User: What surface does my 67-residue minibinder cover on its target, a DUF4442 domain-containing protein from Gammaproteobacteria?

Target: MLETLAPYYCEVSIKKHAAVLNHLDTIHAIAICNLAELAAGTMTDASVPKTHSWILKGMQVEYLKKATTDLRAIATPTKLNIEWHEIAEYQVNVEVLDMAQETVCRALITMWVSPKKKKINKRA

Starting binder: GRKIIEEFYIRLRNVETGKDYYFFLRVVYDLDDGKTTIDVEIEPGQRNDEEARRIARDIREIALRLR

Computed backbone of the complex, before any changes:
């Protein structure tokens, strides 16, 4: 059955001064991944129907330049129409921008979305 | 002891309605005992919004899974 995700997108920012710096005065790759995952997860959770749950299956990350400023991650869905079978695969694009609006990181995050384990035929 | 502090400002937008929800997330990882503390705050003007409260609880769960 084809279902449509709710039309959300999520933007998450992190301050450079939030104790996330490495020894080169840049933001750690781990913090960038956490930022991307937080943006994608928050967007996915808001977008997926309440009758369904989701898990993060994997992510592909491309680091393009050093993160020397505050960062802003923008999560957007790759598509809104999903055919629900047992498990629907759903991908989220995350673009991580610096204060110059230049991309420092791109992530493609794969989510698995499935119906919650609840009996549909339950009657009181 | 040594702590790692991550502070996130979160904007979640319903594209169809234009409604924005705003959150602040603070994650503190204590290097001495390995414990993580997570605090989520809702934009002051939205603290009584039922949807904002639901999303804030979900954000906390998401942050826990990152660690």
């Amino acid at each position: 059955m084809l279902e449509t995700l709710a039309p959300y997108y999520c933007e998450v920012s992190i301050k450079k001064h939030a104790a996330v710096l490495n020894h080169l005065d840049t933001i750690h790759a781990i913090a960038i991944c956490n930022l991307a995952e937080l943006a994608a997860g928050t967007m996915t959770d808001a977008s997926v129907p309440k009758t369904h749950s989701w898990i993060l299956k994997g992510m592909q990350v491309e680091y393009l330049k050093k993160a020397t400023t505050d960062l802003r991650a923008i999560a957007t869905p790759t598509k809104l129409n999903i055919e629900w079978h047992e498990i629907a695969e759903y991908q989220v694009n995350v673009e991580v921008l610096d204060m110059a609006q230049e991309t420092v990181c791109r992530a493609l995050i794969t989510m698995w979305v499935s119906p919650k384990k609840k009996k549909i035929n339950k009657r009181a | 002891g040594r702590k790692i502090i991550e502070e996130f400002y979160i904007r979640l937008r319903n594209v169809e309605t234009g409604k924005d929800y705003y959150f602040f997330l603070r994650v503190v990882y204590d290097l001495d005992d390995g414990k993580t503390t997570i605090d989520v705050e809702i934009e002051p003007g939205q603290r009584n919004d039922e949807e904002a409260r639901r999303i804030a609880r979900d954000i906390r769960e998401i942050a826990l899974r990152l660690r």

Advisor: It covers an exposed strand edge and the helical surface beside it. The binder's first strand pairs with the target backbone at Tyr9, Glu11 and Ser13, while its helix lies across target Gly41, Thr42, Asp45 and Trp54. Target Val12 and Leu38 form a hydrophobic patch between them. All structures and binding effects here are computed, not measured.

User: Take the best design so far as the template for each mutant. Does changing binder Arg67 to Thr reduce binding?

Advisor: No, predicted binding holds. The terminal arginine only grazes target Asn34, and threonine finds no lasting contact, so there seems little to lose. The template keeps Arg67.

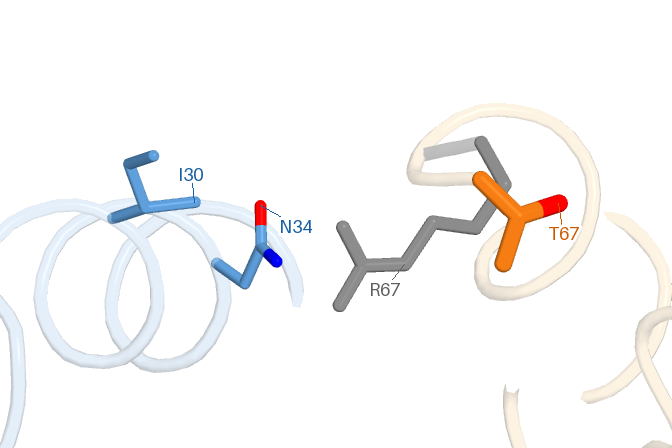
Arg67 to Thr near target Ile30 and Asn34, with the old side chain gray, the new one orange and target residues blue. In every panel, a dashed line is a polar contact in that particular model; the text goes by what most predictions agree on, which may be fewer bonds.

User: Do Ile5 to Leu and Leu25 to Phe make the binder stickier?

Advisor: No, far less sticky in the prediction, so both are dropped. On the first strand, position 5 trades a faint touch on target Ala18, Ala19 and Val20 for one on His17. On the second, Phe25 meets target Leu38 as leucine does, while elsewhere binder Arg54 leaves target Lys50. The ring may crowd the interface, or Leu5 may suit the strand less well.

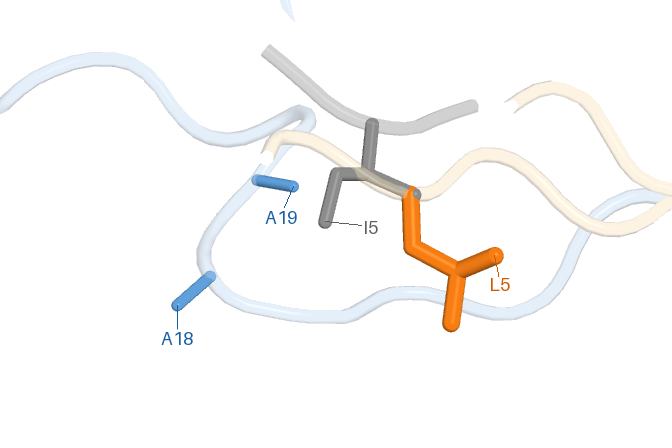
Ile5 to Leu beside target Ala18 and Ala19.

User: What happens to binding in the Arg13 to Ile mutant?

Advisor: It likely stays put, and so does the template. Either strand residue rests against target Tyr9 and bonds to its backbone. Salt bridges appear at target Asp45 and Lys50 and one disappears at Glu11, with no evident net benefit.

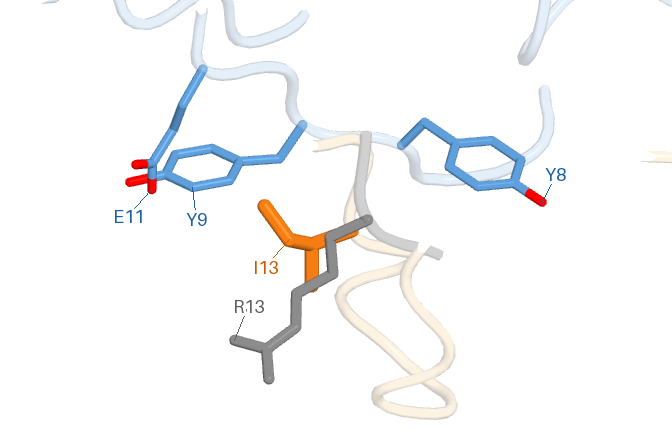
Arg13 to Ile with target Tyr8, Tyr9 and Glu11.

User: Label Phe8 to Tyr plus Asp58 to Lys as gain, loss or neutral.

Advisor: A predicted gain, and this becomes the template. Both rings at strand position 8 cover target Val12, Ile14, Leu35 and Leu38. On the helix, Asp58 sits near the similarly negative target Asp45, whereas Lys58 lies against Asp45 and Trp54. Binder Glu7, Glu51 and Arg54 also gain polar contacts. Relief of charge repulsion is plausible, though this pair cannot separate the two changes.

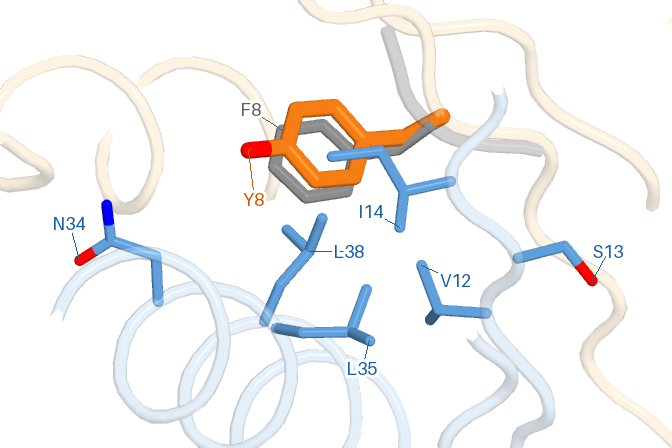
Phe8 to Tyr among target Val12, Ile14, Leu35 and Leu38.

User: Should I prioritize Arg13 to His when choosing binders to make?

Advisor: No particular reason; computed binding is unchanged, and Arg13 stays. Histidine preserves the packing against target Tyr9 and the backbone hydrogen bond, which needs no specific side chain.

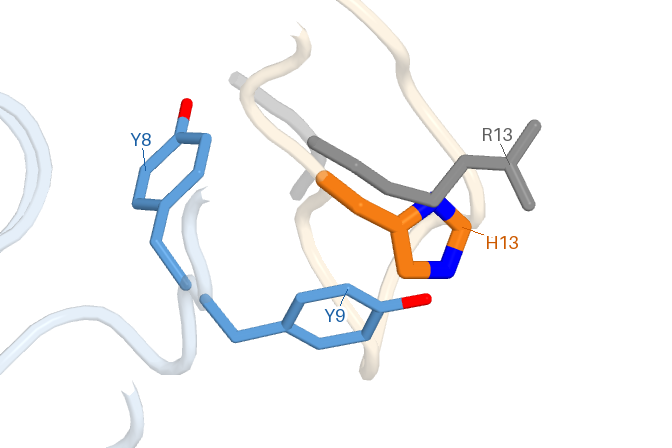
Arg13 to His beside target Tyr8 and Tyr9.

User: Do binder Tyr8 to Phe and Lys58 to Arg reduce binding?

Advisor: No, modelled binding holds, leaving the template as it is. Phe8 covers the same hydrophobic patch, and Arg58 gives up target Trp54 but forms a salt bridge with Asp45. This mutant differs from the starting binder only at position 58, suggesting that replacing the aspartate matters more than adding the tyrosine hydroxyl.

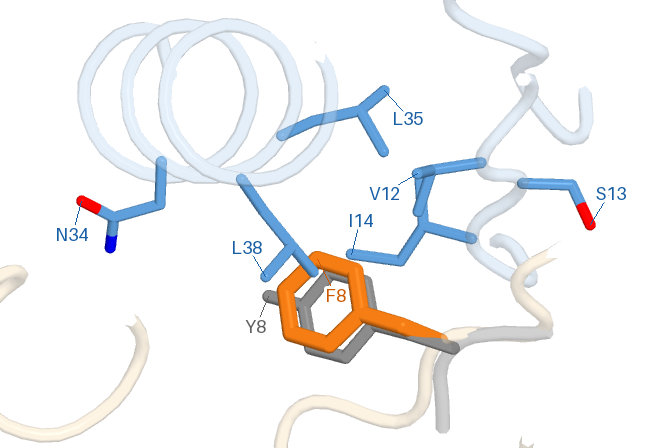
Binder Tyr8 to Phe among target Val12, Ile14, Leu35 and Leu38.

User: Does Tyr29 to Arg make the binder stickier?

Advisor: Yes, it is predicted to be stickier, and Arg29 joins the template. Neither residue at this second-strand position has a steady hold on the target, and binder Glu7 even loses a hydrogen bond to target His17. The contacts do not explain the gain.

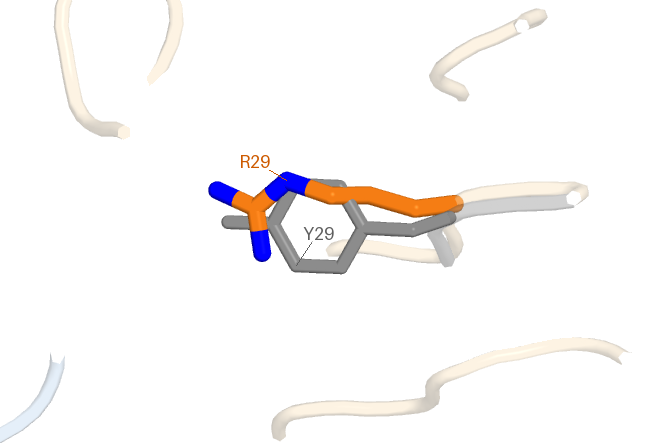
Tyr29 to Arg, with no target residue near enough to draw.

User: What happens with Arg11 to Lys and Ile62 to Val?

Advisor: Binding likely goes down, so neither is kept. Lys11 maintains the strand pairing with target Glu11. On the helix, Val62 still meets target Leu38, Gly41 and Trp54, but binder Arg54 loses its hydrogen bond to the target Asp45 backbone. Either change could be responsible.

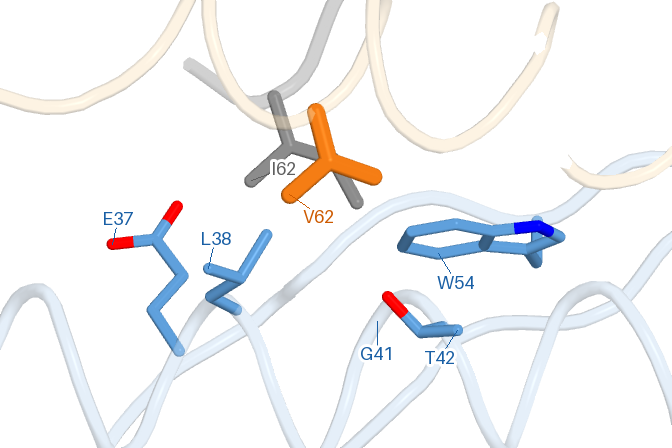
Ile62 to Val near target Leu38, Gly41 and Trp54.

User: Is Arg13 to Val a gain, a loss or neutral?

Advisor: Neutral in the prediction, and not adopted. Valine keeps both contacts with target Tyr9, just as isoleucine and histidine do. Arginine's length and charge appear dispensable here.

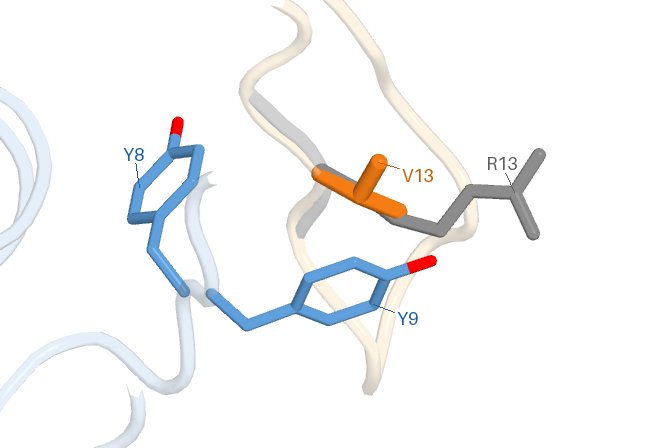
Arg13 to Val next to target Tyr8 and Tyr9.

User: Should I prioritize Arg11 to Lys by itself?

Advisor: No particular reason; expected binding is unchanged, and the template retains Arg11. Both positive residues make the same backbone bond to target Glu11. That points to Val62 in the earlier paired loss, perhaps because one carbon fewer fills the space over target Gly41 less snugly.

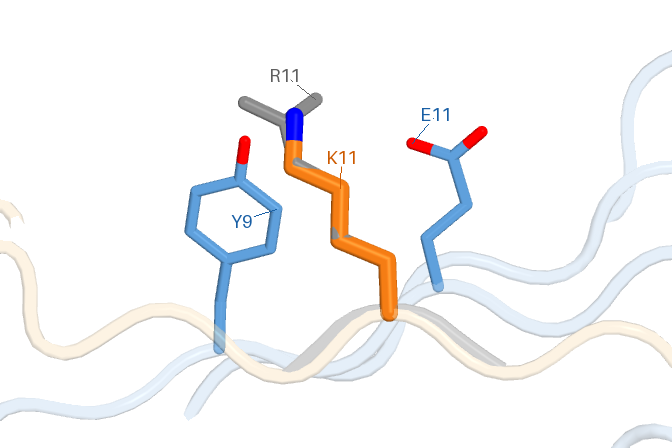
Arg11 to Lys with target Tyr9 and Glu11.

User: Do Glu51 to Asp and Leu66 to Val reduce binding?

Advisor: Yes, they reduce predicted binding and are set aside. Helix residue Glu51 forms a salt bridge with target Lys50, which the shorter aspartate hardly reaches. In the tail, Val66 still meets target Asn34 and Glu37, but the binder Arg67 backbone loses its bond to Asn34. Shortening either side chain may be costly.

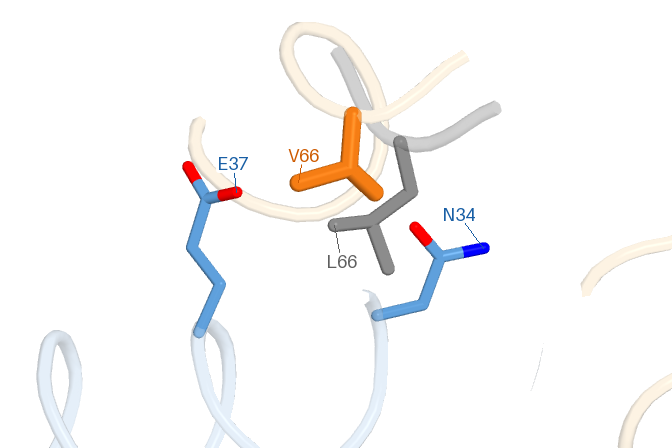
Leu66 to Val beside target Asn34 and Glu37.

User: Do Leu12 to Asp and Lys58 to Ser make the binder stickier?

Advisor: No, much less sticky as modelled, and the template stands. Leu12 reaches from the strand to target Tyr8, Cys10, Thr42 and Ala46; aspartate loses Cys10 and Ala46. Ser58 hydrogen-bonds to target Asp45 but loses Trp54, and the salt bridge to target Lys50 also goes. Burying a charge in a largely nonpolar pocket is a likely penalty, although serine may contribute.

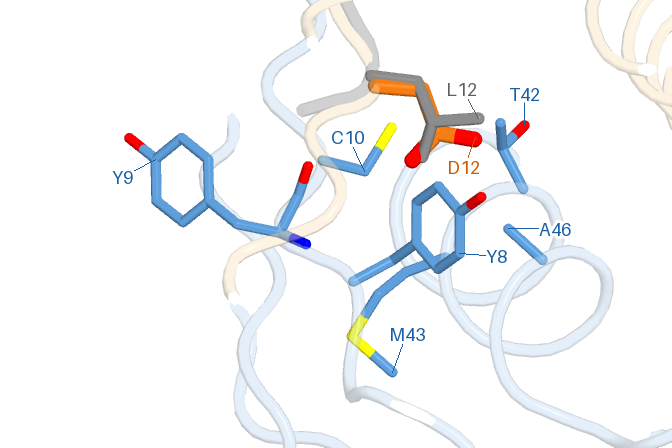
Leu12 to Asp among target Tyr8, Cys10, Thr42 and Ala46.

User: What happens when binder Tyr9 changes to Ser?

Advisor: Binding likely stays level, so Tyr9 remains. In the template this residue holds target Ser13 through the backbone alone, and serine does the same. The ring apparently adds little.

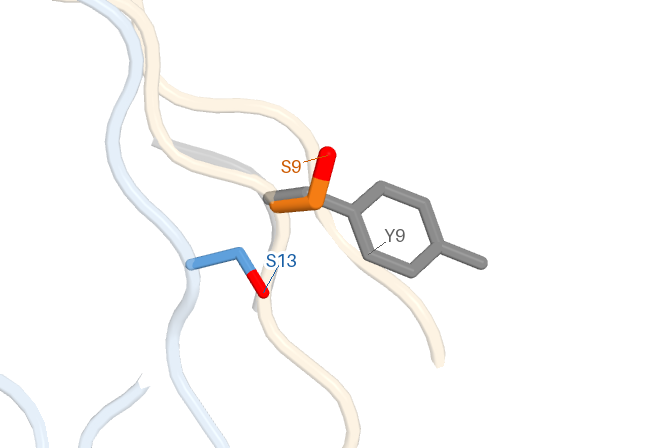
Binder Tyr9 to Ser opposite target Ser13.

User: How would you label Glu6 to Phe with Val15 to Met?

Advisor: Neutral by prediction, and neither carries forward. On the strand, Glu6 brushes target Ile14, and Phe6 only skims Ile14 and Ala31. In the loop, Met15 keeps valine's contacts with target Pro7 and Tyr9 and adds Tyr8. Touching more residues does not necessarily improve a design.

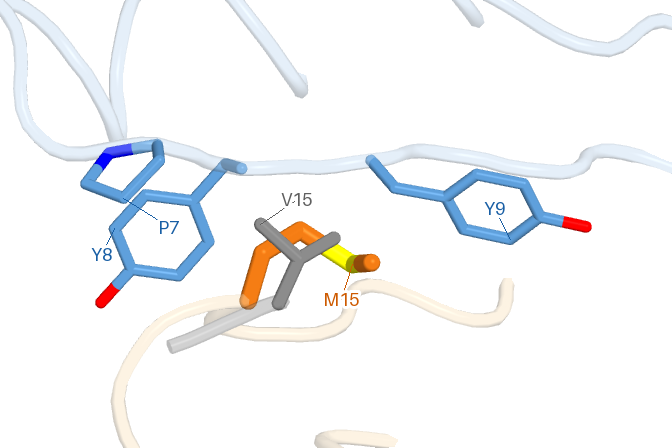
Val15 to Met near target Pro7, Tyr8 and Tyr9.

User: Should I prioritize Asn14 to Ser?

Advisor: No, deprioritize it; predicted binding falls sharply, and the template is unchanged. At the strand's end, Asn14 lies against target Pro7 and Tyr8, while serine reaches only Tyr8. Binder Arg54 also loses its bond to the target Asp45 backbone. As this is a single change, position 14 appears to need enough bulk to span both rings.

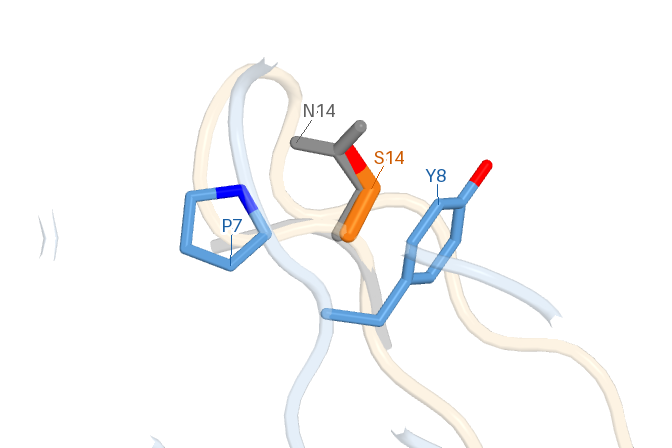
Asn14 to Ser beside target Pro7 and Tyr8.

User: Do Glu6 to Ile and Asn14 to His reduce binding?

Advisor: No, they increase computed binding, and both enter the template. Ile6 settles against target Val20, where glutamate only grazes Ile14. His14 retains target Pro7 and Tyr8. Isoleucine suits strands and nonpolar neighbours, and histidine offers a flat face to those two rings, so either or both may help.

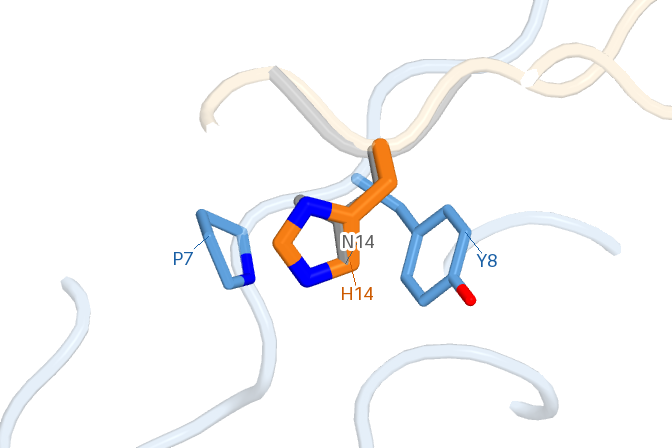
Asn14 to His beside target Pro7 and Tyr8.

User: Do Ile10 to Trp and Leu66 to Asn make the binder stickier?

Advisor: No, it is expected to be far less sticky, and both are discarded. In the template, strand residue Ile10 sits on target Val12 and Leu38, and Leu66 on target Asn34 and Glu37. The mutant cannot be placed reliably, so its contacts are unknown. Tryptophan may be too bulky, and polar asparagine may replace leucine's packing poorly.

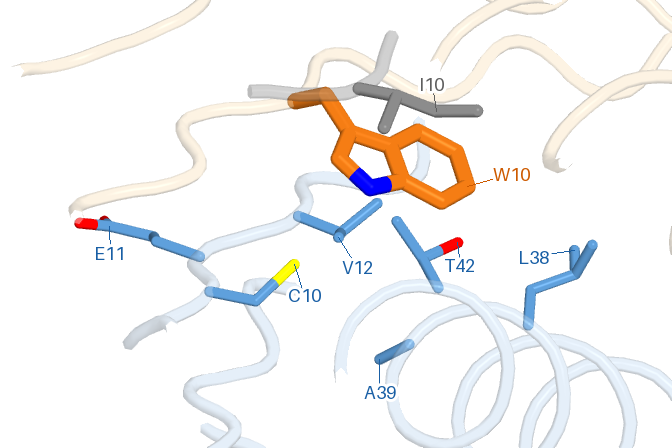
Ile10 to Trp with target Cys10, Val12, Leu38 and Thr42.

User: What happens with Lys58 to Tyr and Ile62 to Val?

Advisor: Binding likely drops steeply, so the template stays. Tyr58 adds target Gly41 and Thr42 to lysine's contacts, while Val62 loses Gly41 and Trp54, keeping only Leu38. The ring may intrude on space that Ile62 normally fills, and it removes a positive charge near target Asp45. Valine is again suspect, but its share is uncertain.

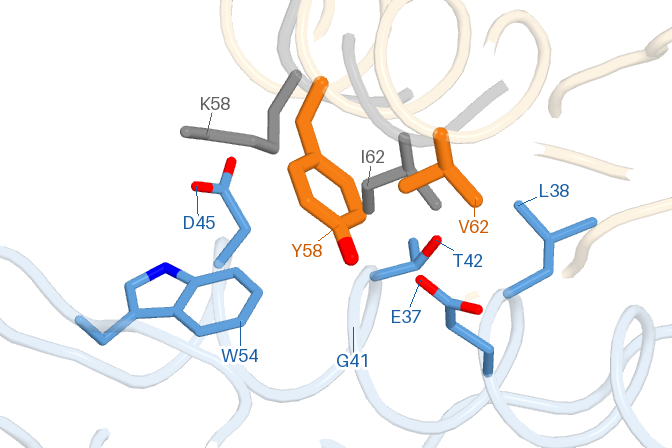
Lys58 to Tyr and Ile62 to Val near target Leu38, Gly41, Thr42, Asp45 and Trp54.

User: Which design is best overall?

Advisor: The template carrying Glu6 to Ile, Phe8 to Tyr, Asn14 to His, Tyr29 to Arg and Asp58 to Lys. It is predicted to bind far better than the starting binder, with a confidently modelled interface.

Final binder: GRKIIIEYYIRLRHVETGKDYYFFLRVVRDLDDGKTTIDVEIEPGQRNDEEARRIARKIREIALRLR

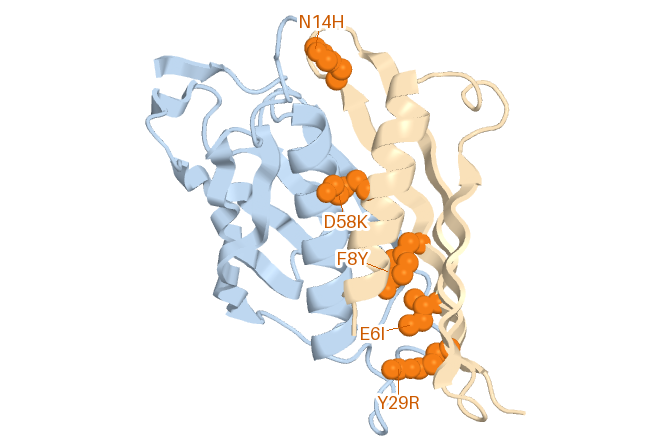
The final complex, with the target pale blue, the binder pale orange and side chains that differ from the start as orange spheres.

User: What does this target want from a binder?

Advisor: The predictions favor a paired strand with well-fitted hydrophobic side chains: Phe or Tyr at binder position 8 and Ile10 over target Val12 and Leu38, and Leu12 toward target Cys10 and Ala46. At the strand's ends, they favor Ile6 against target Val20 together with His14 across target Pro7 and Tyr8. Binder positions 9, 11 and 13 pair through the backbone and tolerate the changes tried.

Beyond the strand, they favor Lys or Arg at binder position 58 near target Asp45, Ile62 over target Gly41, Glu51 reaching target Lys50, and Leu66 against target Asn34 and Glu37. Binder Arg29 is favored for unclear reasons.

They argue against serine at binder position 14 and, less directly, aspartate at 58 and valine at 62. Charge at 12, extra bulk at 10, 25 or 58, and shorter or more polar replacements at 51 or 66 also look risky, though that evidence comes only from paired changes.